Client: The target is a DUF2524 domain-containing protein: MATRQSIDEFIQKSTETLEFANEQFDLSSRQEHYNEEEFSKAQLMLENTVNELEKLKDVANDQQRERLDRARVQIQSLQNQMILGISYDNE

The starting nanobody, numbered sequentially along its chain, is: QVQLQESGGGLVQAGGSLRLSCTTSGRTSSLDVLSWFRQAPGEEREFVGAINSGGRYTDYADSVKGRFTISRDNAKNTFYLQMNSLKTEDTAVYYCAAGNLLDTRDPEQYKYWGQGTQVTVSS

Here is the predicted structure of the unmutated complex.
Amino acid sequence: MATRQSIDEFIQKSTETLEFANEQFDLSSRQEHYNEEEFSKAQLMLENTVNELEKLKDVANDQQRERLDRARVQIQSLQNQMILGISYDNE
Amino acid sequence: QVQLQESGGGLVQAGGSLRLSCTTSGRTSSLDVLSWFRQAPGEEREFVGAINSGGRYTDYADSVKGRFTISRDNAKNTFYLQMNSLKTEDTAVYYCAAGNLLDTRDPEQYKYWGQGTQVTVSS
Repeated sequence: MATRQSIDEFIQKSTETLEFANEQFDLSSRQEHYNEEEFSKAQLMLENTVNELEKLKDVANDQQRERLDRARVQIQSLQNQMILGISYDNE
Repeated sequence: QVQLQESGGGLVQAGGSLRLSCTTSGRTSSLDVLSWFRQAPGEEREFVGAINSGGRYTDYADSVKGRFTISRDNAKNTFYLQMNSLKTEDTAVYYCAAGNLLDTRDPEQYKYWGQGTQVTVSS
């Protein structure tokens, strides 16, 4: 069973990952080309975060699951934007 | 740095409508979440609603669902809170906030805040 502290710690660490990924997406959108290595690293970190989030949901109470579900939607929204940005950059 | 400025507050009768604007400046493309909070005198800041940069994520407090709508205009670097069917309980100072964050209902997660705009709903 997840504790309130462990959920808070996960959210805090995941927020740092989101910030890094948003920065890489922003950089790729402002340049004709992007740093593929850093951009791909950000995508991997987001995917790992979603995987850890789903594991935490298995042991979360209802209130904790709601927080995690909101976080998952935000992370997946950025993942989708990064896919579209890659498509635009390759044209 | 990012700066936020609210506008559009004022006095309105119950049942009326009002639209708040939040104009952002600085590097707003690096911010994922934009939100509205409100604070009545003597109370803690209360979450109203949030929208992400893509516009697909929205979240609303239960007390405003169906009455309030958040939208954004990226061309104007502005996001809006459309408030319909206003109640006297909606009277508060409304703040816009922004950041890269996952716990969108937690005001401590937000890095940037506006100065606030007063909304007063009379009976």

Consultant: All structures and binding effects here are computed, not measured.

Client: What does the first candidate, with Val33Ala in CDR1 and Asn100Pro in CDR3, do?

Consultant: Predicted binding is reduced. The mutations trim a side chain and constrain the backbone, but neither this candidate nor the start is placed reliably on the target, so contacts cannot explain the result.

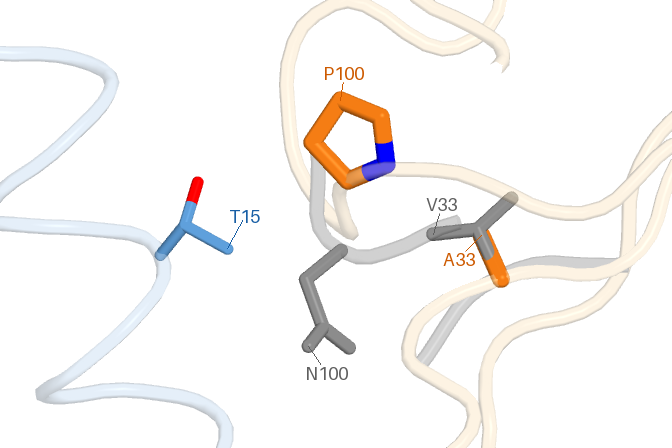
Val33Ala and Asn100Pro near target Thr15, with the old binder laid onto the new pose, old side chains gray, new ones orange and target residues blue. These views use one predicted model apiece and draw its polar contacts as dashes; some don't hold up in repeat predictions, and the text doesn't count them.

Client: What about Gln109Tyr in CDR3?

Consultant: Predicted affinity decreases. An aromatic ring replaces an amide, but the binding mode remains too uncertain to say why that hurts.

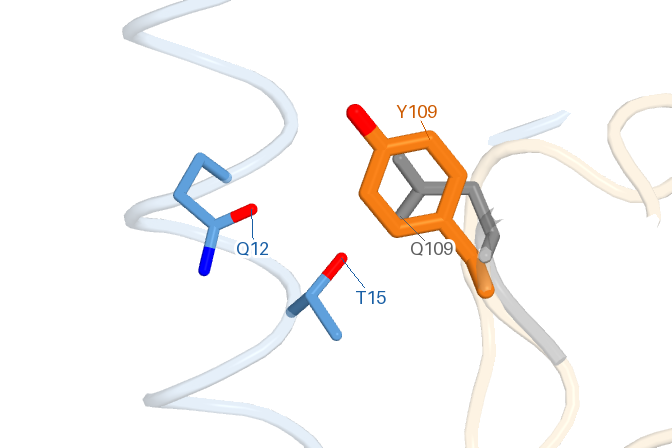
Gln109Tyr with target Gln12 and Thr15.

Client: And Leu102Met with Arg105Asn, both in CDR3?

Consultant: The pair is predicted to be deleterious. It exchanges a branched hydrophobe for a flexible one and removes a positive charge, again with no trustworthy contacts to interpret. The start remains the working design.

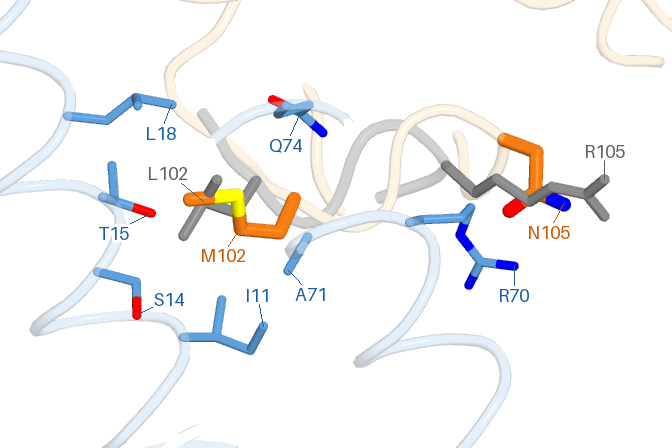
Leu102Met and Arg105Asn with target residues including Leu18, Arg70 and Gln74.

Client: How does Thr104Ile, in the same loop, fare?

Consultant: Predicted binding is improved. The nanobody now takes a well-defined position, with its Ile104 resting against target Arg70 and Gln74. Replacing a hydroxyl with more hydrocarbon probably suits the carbon stems of those long, polar side chains. This becomes the working design.

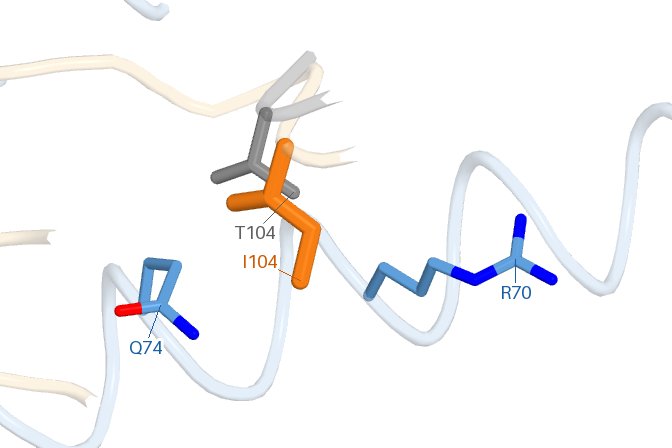
Thr104Ile with target Arg70 and Gln74.

Client: What happens next door with Arg105Thr?

Consultant: Predicted affinity decreases sharply. Binder Arg105 lies against target Arg70 despite their shared positive charge, and with threonine the complex is no longer reliably defined. The lost packing may matter more than any relief from repulsion.

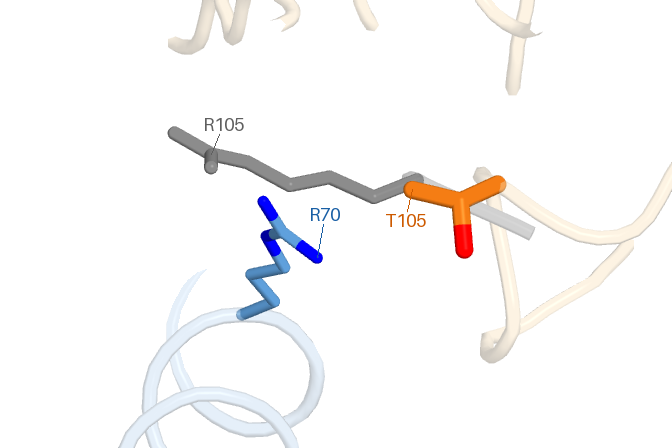
Arg105Thr with target Arg70.

Client: And a larger residue there, Arg105Tyr?

Consultant: It is predicted to be strongly deleterious. A ring could in principle stack on target Arg70, as the binder's arginine may do, but no dependable pose emerges. Bulk alone seems insufficient.

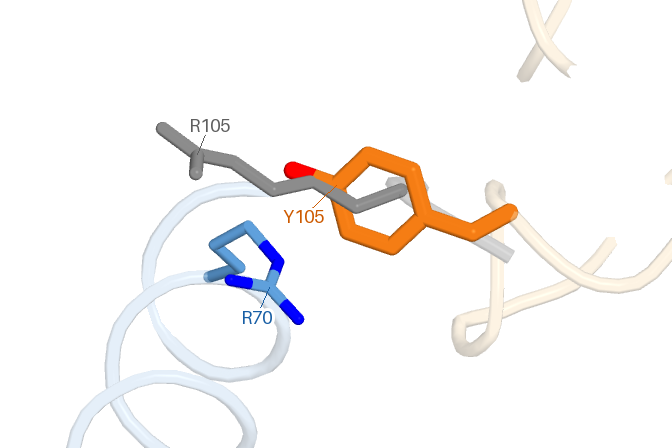
Arg105Tyr with target Arg70.

Client: What about Ser29Asn in CDR1 with Asp103Tyr in CDR3?

Consultant: Predicted binding is greatly reduced. In the working design, Ser29 only grazes target Asp26, while Asp103 forms a salt bridge with target Arg67. The candidate's placement is uncertain. Losing the bridge is the likelier cause, though the pair does not separate the effects.

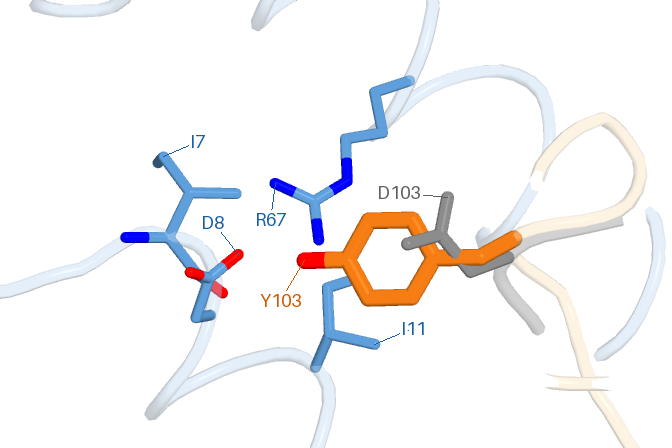
Asp103Tyr, laid onto the earlier design's pose, with target Ile7, Asp8, Ile11 and Arg67.

Client: What does Arg105Gly do?

Consultant: Predicted affinity decreases steeply. Glycine leaves no side chain to meet target Arg70 and may also loosen CDR3, and the nanobody no longer settles convincingly on the target.

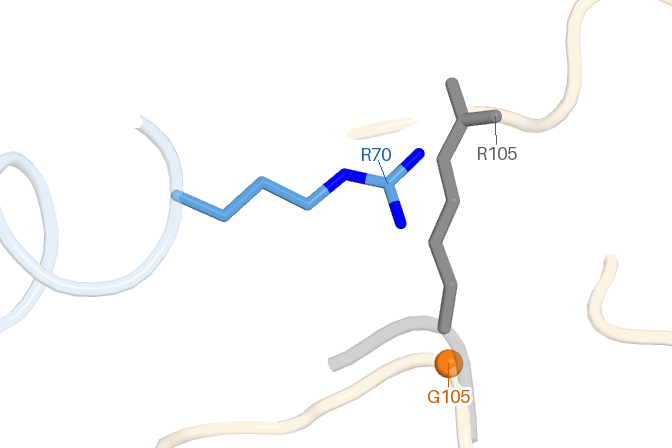
Arg105Gly with target Arg70.

Client: And Leu102Ser together with Arg105Leu?

Consultant: This candidate is predicted to be highly deleterious. Binder Leu102 nestles among Ser14, Thr15, Leu18, Ala71 and Ile75 on the target's helices, a space that small, polar serine would probably fill poorly. The arginine beside target Arg70 goes too, so either mutation could account for the now unreliable pose.

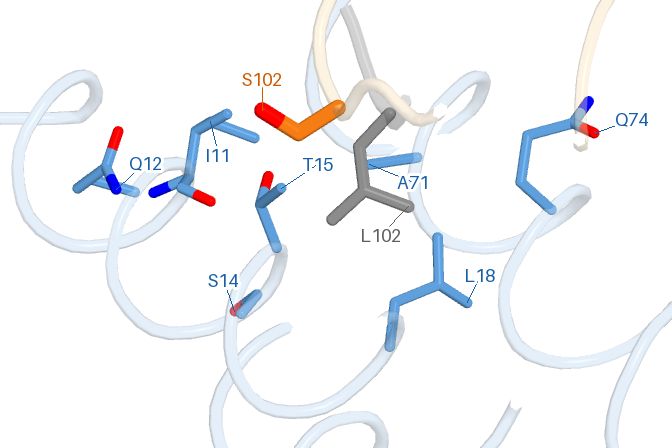
Leu102Ser, laid onto the earlier design's pose, with target residues including Ser14, Thr15, Leu18 and Ala71.

Client: How about Asp32Asn in CDR1?

Consultant: Predicted binding is greatly improved. Binder Asp32 hydrogen-bonds to target Asn22, whereas Asn32 only brushes target Leu18 and Gln74. Elsewhere, binder Leu102 gains contact with target Gln74, and binder Ser53 loses a hydrogen bond to target Gln81. A neutral amide may cost less to shield from water than a carboxylate, letting CDR3 seat better despite the lost bonds. Asp32Asn joins Thr104Ile in the working design.

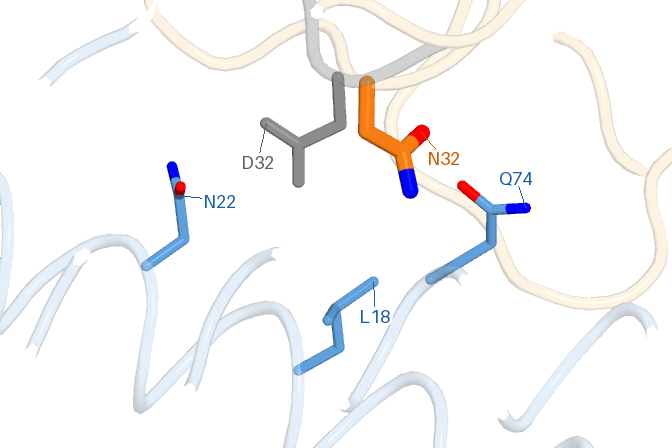
Asp32Asn with target Leu18, Asn22 and Gln74.

Client: What follows from Leu101Pro in CDR3?

Consultant: Predicted affinity decreases substantially. Both residues make only glancing contact with target Leu18 and Gln74. However, binder Leu102 loses its packing against Gln74, while binder Gln109 gains a hydrogen bond to target Thr15. Proline may bend the loop enough to spoil its neighbor's fit.

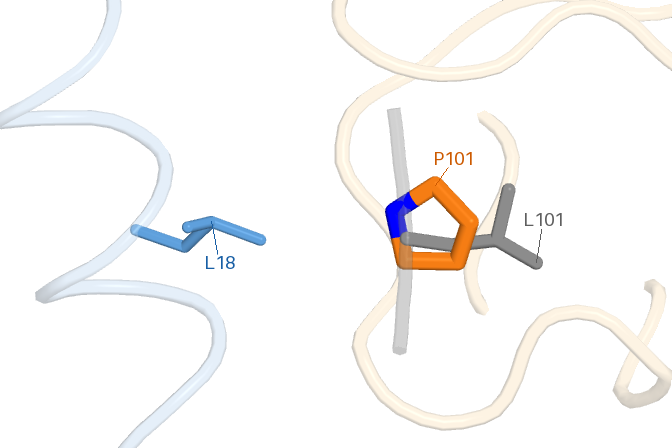
Leu101Pro with target Leu18.

Client: And Ile104Leu?

Consultant: Predicted binding is much reduced. Isoleucine reaches both Arg70 and Gln74 on the target, but leucine keeps only Arg70. The two are isomers, so the position of the branch appears to matter, beyond size or hydrophobicity.

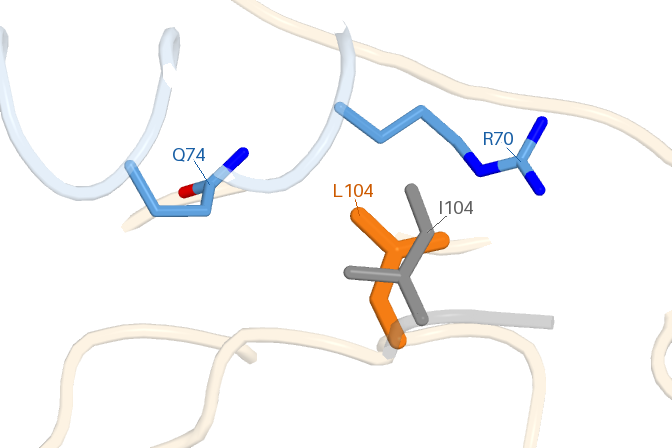
Ile104Leu with target Arg70 and Gln74.

Client: What does Ser53His do in CDR2?

Consultant: It is predicted to be about neutral. Serine scarcely reaches target Tyr88, while histidine sits against target Tyr88 and Asp89 and hydrogen-bonds to the latter. These added contacts bring no evident benefit, and the working design keeps serine.

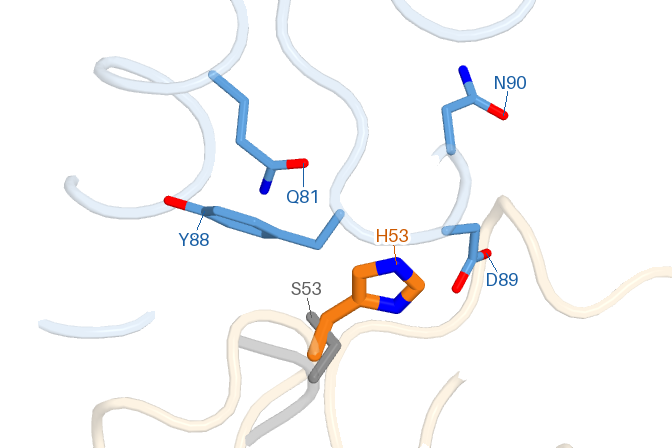
Ser53His with target Gln81, Tyr88, Asp89 and Asn90.

Client: What about Asn100Pro on its own?

Consultant: Predicted binding is essentially unchanged. This CDR3 position trades contact with target Leu18 for contact with target Glu19, perhaps an even exchange. Proline seems tolerated here, unlike at binder position 101, but it is not carried forward.

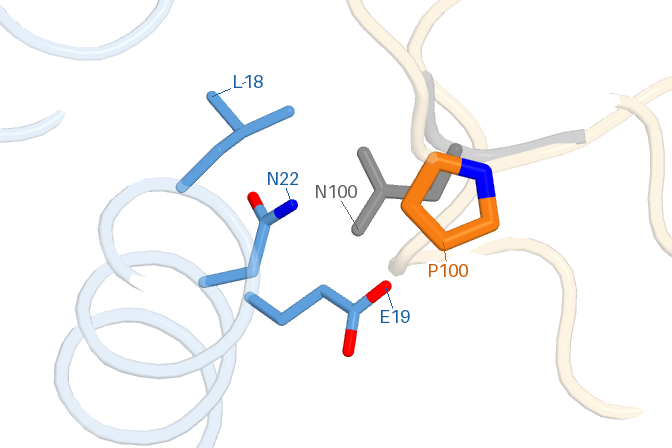
Asn100Pro with target Leu18, Glu19 and Asn22.

Client: And Ser53Thr with Arg56Asp, both in CDR2?

Consultant: Predicted affinity increases. The contacts do not explain it: position 53 gives up its faint touch on target Tyr88, and position 56 has no consistent partner before or after. A change in loop shape or overall charge might help, but neither mutation can be credited alone. Both enter the working design.

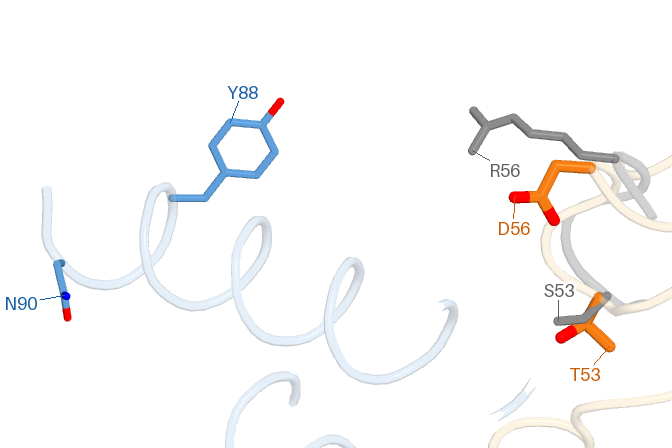
Ser53Thr and Arg56Asp with target Tyr88 and Asn90.

Client: How does Asn32Val in CDR1 fare with Arg105His in CDR3?

Consultant: The combination is predicted to be strongly deleterious. Valine skims target Asn22 and Gln74, where asparagine skims Leu18 and Gln74. Histidine still lies against target Arg70, but the salt bridge from binder Asp59 to that arginine disappears. That loss may contribute, and either mutation could be responsible.

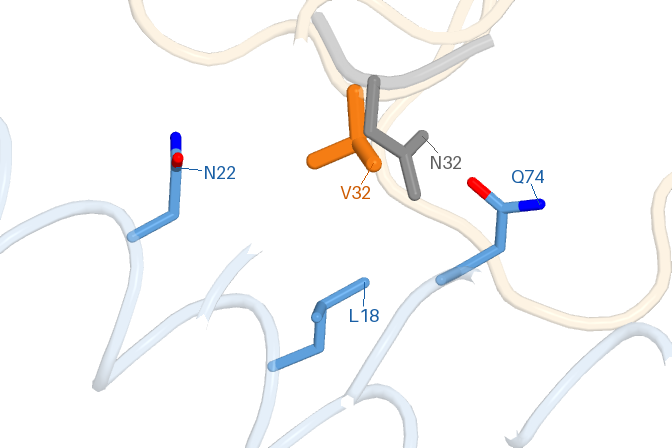
Asn32Val with target Leu18, Asn22 and Gln74.

Client: What about Asp103Tyr alone?

Consultant: Predicted binding is severely reduced. Binder Asp103 rests on target Ile11 and pairs with target Arg67, and with tyrosine there is no credible docking arrangement. With the mutation isolated, the case for a small, negatively charged side chain here is stronger.

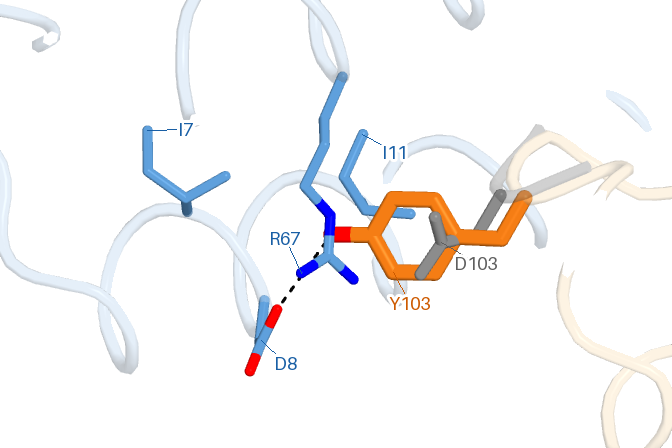
Asp103Tyr with target Ile7, Asp8, Ile11 and Arg67.

Client: Which candidate is best overall?

Consultant: The one carrying Asp32Asn, Ser53Thr, Arg56Asp and Thr104Ile. Its predicted binding is greatly improved over the start, and its interface is modelled with confidence. Its sequence is: QVQLQESGGGLVQAGGSLRLSCTTSGRTSSLNVLSWFRQAPGEEREFVGAINTGGDYTDYADSVKGRFTISRDNAKNTFYLQMNSLKTEDTAVYYCAAGNLLDIRDPEQYKYWGQGTQVTVSS

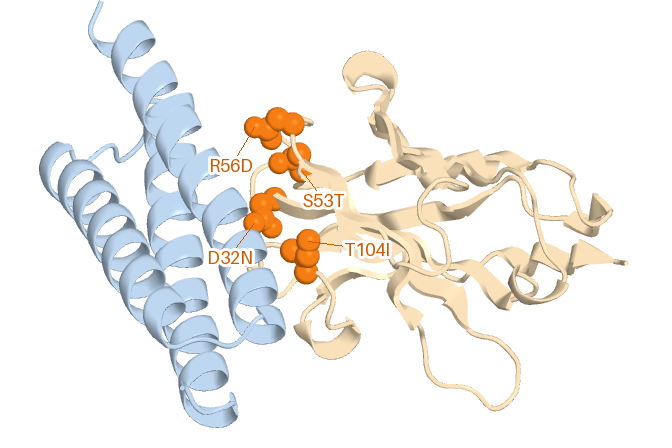
The whole final complex, with the target pale blue, the binder pale orange and side chains that differ from the start as orange spheres.

Client: So what does this target want from a binder?

Consultant: The predictions favor a CDR3 that fits closely against the target's helices. Binder Leu102 supplies a hydrophobic side chain for the patch around target Leu18, Ala71 and Ile75, and binder Asp103 supplies a negative charge for target Arg67. The nanobody's beta-branched Ile104 spans target Arg70 and Gln74, and its Arg105 is preferred beside Arg70 despite the like charge.

Around that core, binder Ser29 hydrogen-bonds to target Asp26, while binder Val33, Tyr57 and Asp59 meet target Gln74, Val73 and Arg70 respectively, though no candidate changes any of these binder residues alone. Neutral asparagine is favored over aspartate at binder position 32, and Thr53 and Asp56 are favored as a pair.

In the binder, the predictions argue against proline at 101, tyrosine at 103, leucine at 104, and threonine, tyrosine or glycine at 105. They also suggest that preserving the fit of CDR3 matters more than adding hydrogen bonds around it.